# A minibinder against a Percomorphaceae fibroblast growth factor

The binder covers a mixed surface on a fibroblast growth factor from Percomorphaceae. The target's strands present a patch rich in aromatic and aliphatic side chains, and the neighbouring loops add both acidic and basic ones. All structures and binding effects here are computed, not measured.

Target sequence: MADAEMTAELGQSADGGPPLLDYRRPTRLYCRNGGHHLQIPPDGTVRGERDERDAHIVLKLKAVDRGVVIIQGTESQRYLAMNDEGRLYSSPAVTDECFFLENLEENFYNTYRAQKYQDNNWFVGLKKNGKPKLGPRTHIGQKAVFFLPRQLEDKSD

Starting binder: GLIELLKKFVAASDSEVMSVFRQIRGEMEEHPGEELSDQAFEAVIKADNAESLKEEFRKVLALQ

Computed backbone of the complex, before any changes:
Amino acid sequence: MADAEMTAELGQSADGGPPLLDYRRPTRLYCRNGGHHLQIPPDGTVRGERDERDAHIVLKLKAVDRGVVIIQGTESQRYLAMNDEGRLYSSPAVTDECFFLENLEENFYNTYRAQKYQDNNWFVGLKKNGKPKLGPRTHIGQKAVFFLPRQLEDKSD
Amino acid sequence: GLIELLKKFVAASDSEVMSVFRQIRGEMEEHPGEELSDQAFEAVIKADNAESLKEEFRKVLALQ
């Protein structure tokens, strides 16, 4: 059973290499398809947003196991999730639908796959118009499933 | 620093590119919002593979 208090060693990539990003810092996830950032607003939906000033594209990724993360909207405090139909939503609490396999792909983008439904190979994805893509409609060949993390400056000033 | 890593990536073999890229990402994360980091980010957006990313990083290096 994974414990949220586990050490920084949990941030290692799936192959035991260094973490794919600095999980201590908030980040935005830029989607290759259409240039939206992944957005987790407080209404429970998940979508893409192009406005880089939007508060709900600021995310915190937390490593919970080797190559496994949860993804939280810092403003909404909700967690990205995927249900048994492959539909993205957000949850106010961490559930077993909130765990994602994080991988760095050969094109230098990250992908995120639902861990609970990993036999289905369902990716987090955004359509070109910013709407979420259903898991059954996703595959590794699509721009829709590629995300580039872009860390934010720490606003200590 | 990031300039040295970009040069290293451009010179890297196919077996080394992913390892060097992870170092580049780490360096970019230490310098968020800086011009060179933003230029490197834009290079990754434009690229499709290792060869095209090397080309984009060469363009970034040429501005230095």

The binder has 64 residues in four helices. Its F9, M18, F21, A50 and L53 gather around target F108, while helix 3 covers target Y30 and L148. Binder R22, D38 and D48 form salt bridges with target D15, R150 and R32, respectively. Both chains have an R25.

Mutations are always in the binder. Each variant is compared with the working design, the best one so far.

## R22→N and R25→T

The R22→N and R25→T changes are predicted to hurt binding severely. In the starting design, R22 bonds to target S13, D15 and the P18 backbone, while binder R25 hydrogen-bonds to target N110 and the L20 and F108 backbones. The variant cannot be placed reliably. Its shorter, neutral side chains may lack the reach to replace these bonds.

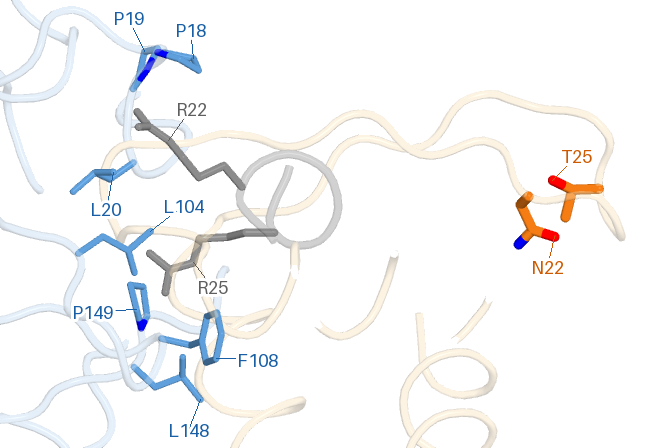
R22→N and R25→T overlaid on the earlier pose, with old side chains gray, new ones orange, and target residues including P18, L20 and F108 blue. In every panel, a dashed line is a polar contact in that particular model; the text follows the consensus of the predictions, so the two can differ.

## R25→A

Per the model, R25→A probably lowers affinity sharply. Alanine keeps neither the arginine's hydrogen bonds nor its packing against target P149. A new contact between binder V17 and target F108 apparently does not compensate.

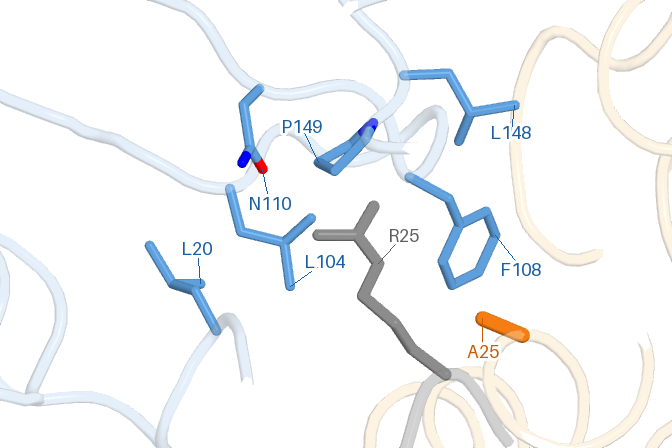
R25→A beside target L20, F108, N110 and P149.

## R22→A and F41→L

Consider R22→A with F41→L, which is expected to worsen binding. A22 only rests against target P18, without the arginine's polar bonds. L41 keeps target L148 and R150 but loses Y30, and binder D38 loses its salt bridge. Either mutation could account for the decline.

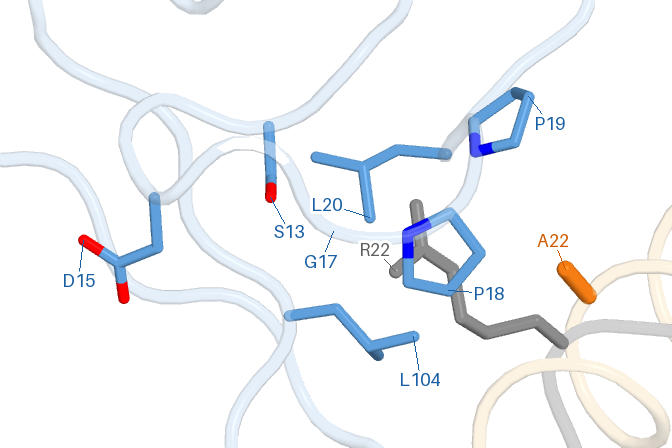
R22→A beside target S13, D15 and P18.

## E30→D, D38→L and L53→F

When E30→D, D38→L and L53→F enter the working design, predicted binding is greatly weakened. No dependable pose emerges, so explanations are tentative. Leucine cannot keep the salt bridge to target R150, phenylalanine may crowd target F108, and aspartate retains the negative charge that sits near target D22 in the working design.

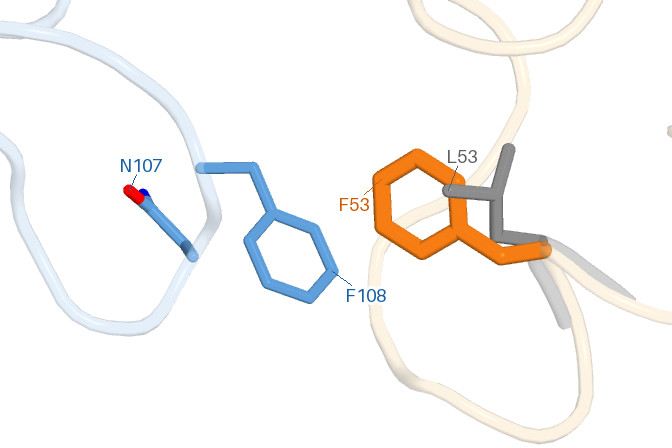
L53→F beside target N107 and F108.

## R22→Y

Against the working design, the R22→Y variant binds far more weakly in the model. Tyrosine still touches target L104 but gives up the bonds to S13, D15 and P18. Aromatic bulk seems a poor substitute for a flexible cation beside this acidic loop.

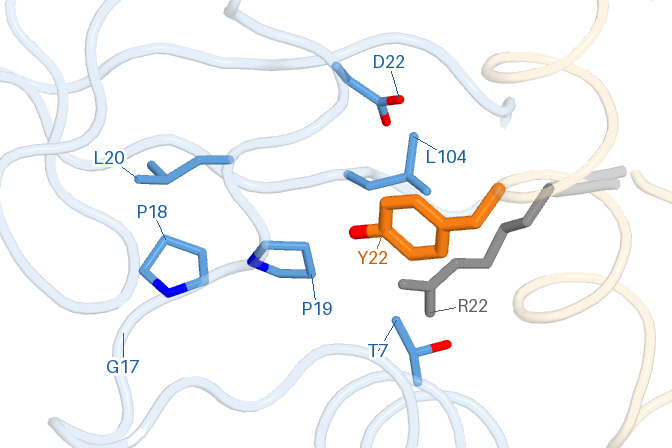
R22→Y beside target P18, L20, D22 and L104.

## L6→I and F41→E

L6→I with F41→E is a probable improvement in computed binding. Position 41, on helix 3, trades packing against target Y30 and L148 for a salt bridge with R150, and binder I45 picks up the L148 contact. Some links lapse, including the bridge from binder R22 to target D15. Position 6 has no stable target contact either way, so E41 is the likelier cause, though it is not isolated. Both mutations are carried forward.

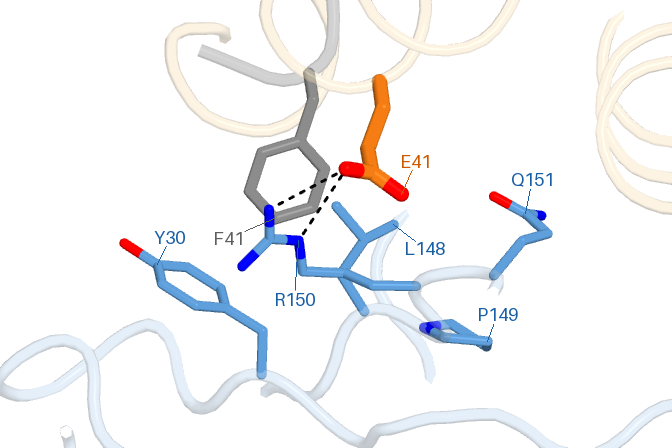
F41→E beside target Y30, L148 and R150.

## M28→R and E41→Y

The M28→R and E41→Y changes hurt predicted binding badly. Where methionine only grazes target Q151, arginine hydrogen-bonds to the target P149 backbone. Y41 regains target L148 but forfeits the R150 salt bridge. This fits a preference for an acid at position 41, although the new arginine may also contribute.

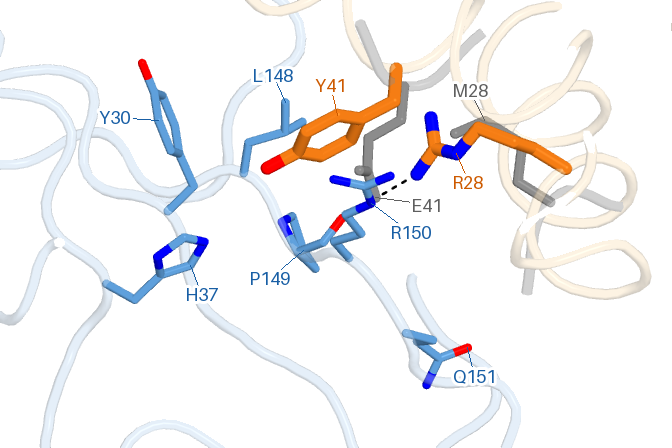
E41→Y and M28→R beside target L148, P149, R150 and Q151.

## A50→M

According to the model, A50→M probably lowers affinity. Both side chains lie against target F108 from helix 4, and the contacts do not explain the loss. Space there may be limited.

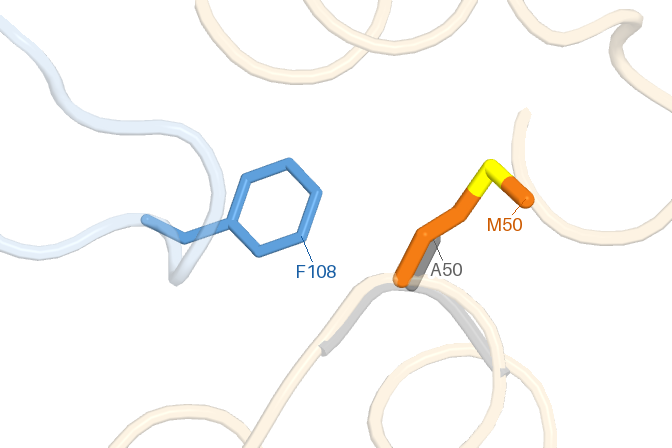
A50→M beside target F108.

## R25→D, M28→T and I45→Q

Consider R25→D, M28→T and I45→Q, which together worsen modelled binding greatly. The variant has no trustworthy placement. It reverses the charge of the arginine that bonds to target F108 and N110, and puts a polar group where I45 covers target Y30 and L148. Both could be costly, while M28 has little contact to lose.

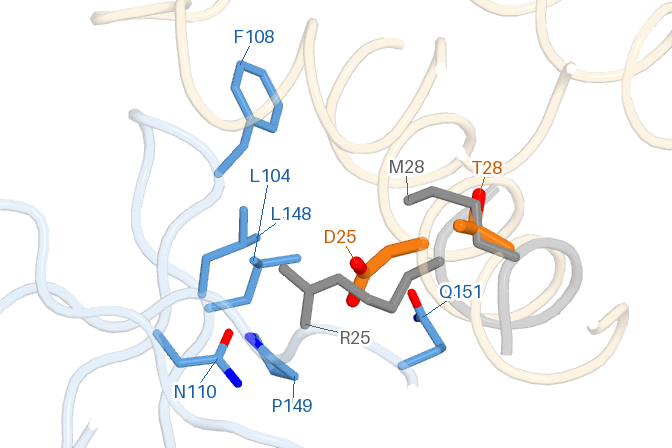
R25→D and M28→T overlaid on the earlier pose, near target F108, N110, P149 and Q151.

## G33→I

When G33→I is introduced, computed binding is weakened. This loop position goes from brushing target E153 to packing against it, so lost contact is not the explanation. The loop may need glycine's flexibility, or a greasy side chain may suit the acidic neighbour poorly.

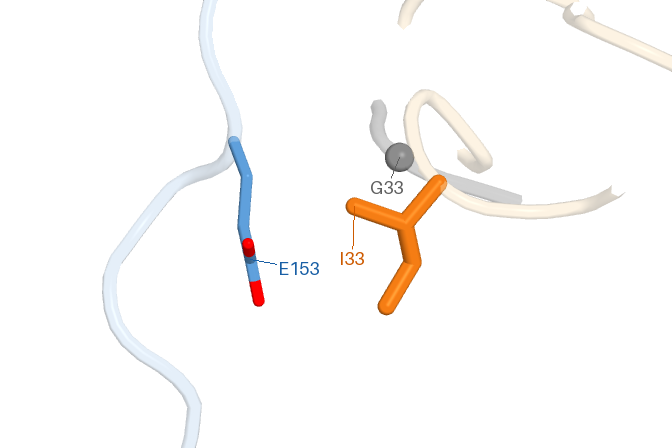
G33→I beside target E153.

## E29→S

Compared with the working design, the E29→S variant is predicted to bind more tightly. Serine turns packing against target Q151 into a hydrogen bond and keeps the backbone bond to target R25. Binder R22 regains its bridge to target D15, and binder R25 its bond to target L20. A small, neutral residue may let helix 2 settle better, even though binder E30 again approaches the like-charged target D22. The working design takes on S29.

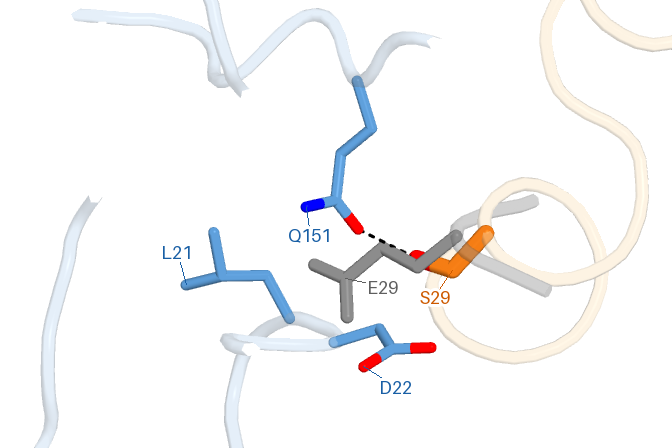
E29→S beside target L21, D22 and Q151.

## R25→L

R25→L is a probable impairment to predicted binding. Leucine only skims target L20 and L104, and its side chain cannot donate the arginine's hydrogen bonds to L20, F108 and N110. Hydrophobic bulk appears insufficient here.

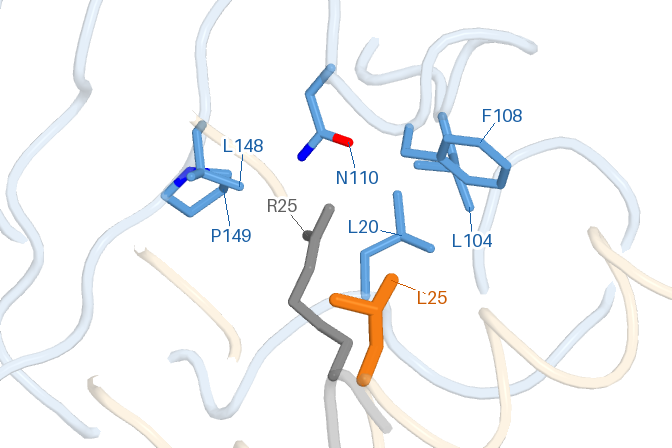
R25→L beside target L20, L104, F108 and N110.

## M18→L and F21→M

The M18→L and F21→M changes are expected to hurt binding heavily. Both original helix 2 residues contact target L104 and F108. L18 keeps only L104, while M21 lies against target E106 and F108. Binder F9 and A50 also lose F108 as binder I24 and M28 gain it, suggesting a rearranged pocket that fits the ring less well.

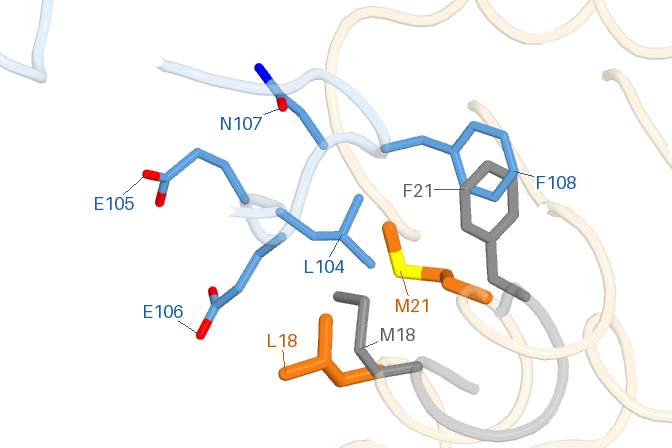
F21→M and M18→L beside target L104, E106 and F108.

## R25→M, E30→D and P32→N

Per the model, R25→M with E30→D and P32→N probably lowers affinity a great deal. Methionine loses the arginine's hydrogen bonds, and N32 has only glancing contacts where proline sits against target R25, L152 and E153. Binder D30 gains a salt bridge with target R25, apparently too little to offset these losses.

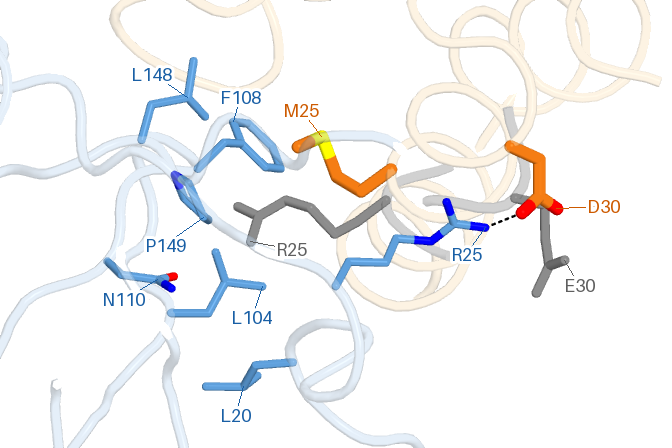
R25→M and E30→D beside target L20, R25, F108 and N110.

## F21→Y, E34→A and S37→T

Consider F21→Y, E34→A and S37→T, which together improve predicted binding. Tyrosine preserves the ring packing against target L104 and F108 and adds a hydrogen bond to the F108 backbone. Binder R25 meanwhile loses its bonds to the target L20 and F108 backbones. Positions 34 and 37 make no lasting target contact before or after, so the hydroxyl is a plausible but unisolated cause. All three mutations are kept.

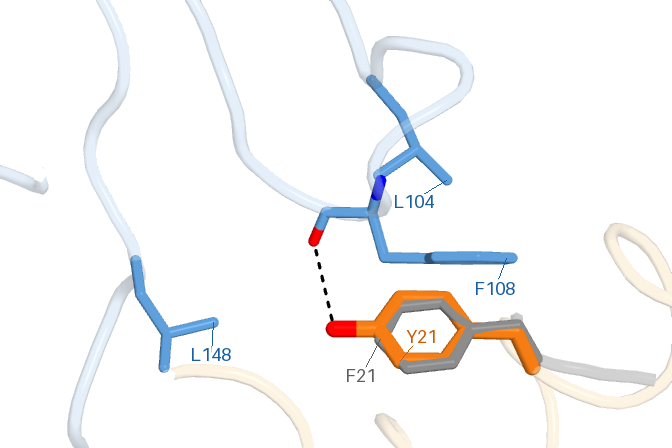
F21→Y beside target L104, F108 and L148.

## F9→V and S29→Q

When F9→V and S29→Q are introduced, modelled binding is weakened. Valine on helix 1 no longer reaches target F108, and binder A50 loses that contact too. Q29 gains hydrogen bonds to the target L20 and D22 backbones but only packs against Q151. The added polar contacts may not repay the thinner cover around F108.

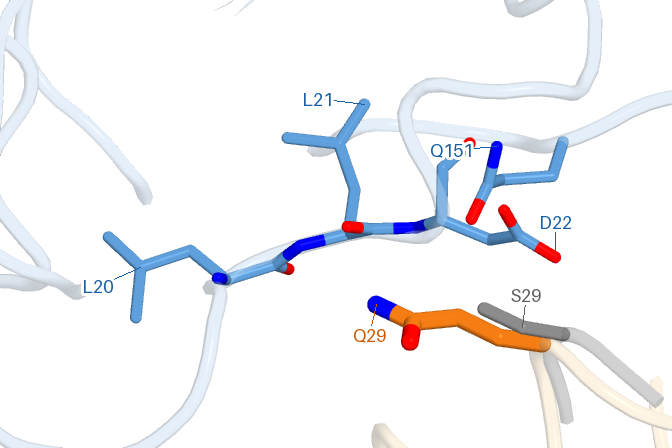
S29→Q beside target L20, L21, D22 and Q151.

## R25→F, P32→N and V44→Y

Set against the working design, the variant with R25→F, P32→N and V44→Y is predicted to bind far more weakly. Binder R25 by now touches the target only lightly, and phenylalanine adds packing against target L20, L21, P149 and Q151. However, N32 loses proline's packing, Y44 only brushes target L148, and binder I45 loses L148 as well. Disturbed packing in the loop and helix 3 may therefore matter as much as the arginine.

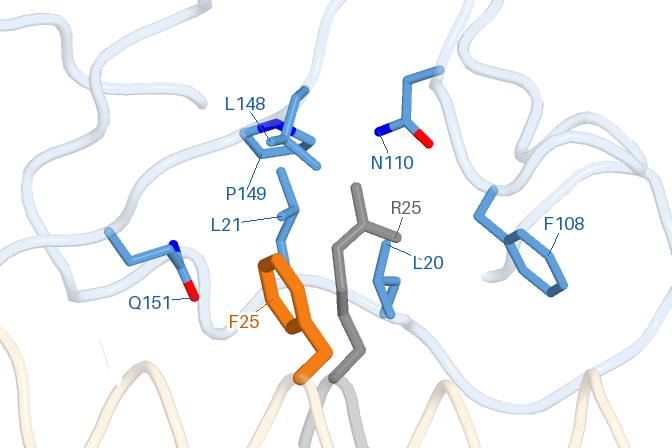
R25→F beside target L20, L21, P149 and Q151.

## L6→I, F21→Y, E29→S, E34→A, S37→T and F41→E together

The best design carries these six mutations. Its predicted binding is far better than that of the start, and its interface is modelled with confidence.

Final binder: GLIELIKKFVAASDSEVMSVYRQIRGEMSEHPGAELTDQAEEAVIKADNAESLKEEFRKVLALQ

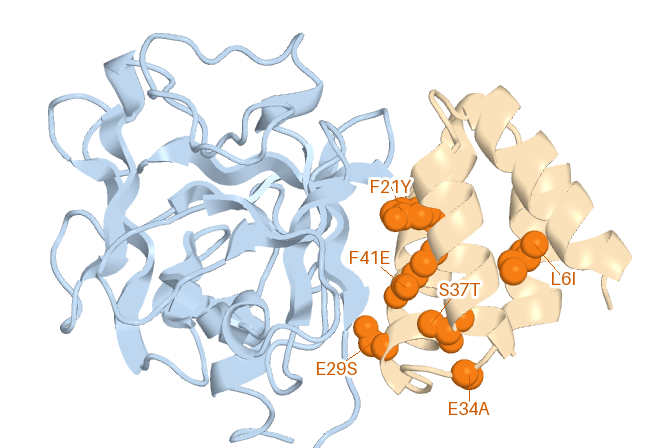
The whole final complex, with the target pale blue, the binder pale orange and the mutated side chains as orange spheres.

## What this target wants from a binder

The predictions favor a hydrophobic enclosure for target F108, built from binder F9, M18, Y21, A50 and L53. Position 21 appears to suit an aromatic ring with a hydrogen-bond donor, and position 50 does better with alanine than methionine. Binder V44 and I45 supply branched aliphatic cover for target L148, and P32 rests against target L152 and E153.

Around this core, the favored designs pair charges: binder R22 with target D15, E41 with target R150, and D48 with target R32, although D48 is never varied. Serine is preferred to glutamate at position 29, facing target Q151. Binder R25 is worth keeping, since every variant replacing it fares worse, though its light final contacts leave its role beside Y21 uncertain.

The predictions argue against replacing either arginine or adding bulk at G33 or A50. With less certainty, because the mutations come in combinations, they also disfavor shrinking F9, reshaping the M18 and position 21 pair with aliphatic side chains, removing P32, or enlarging V44 or L53.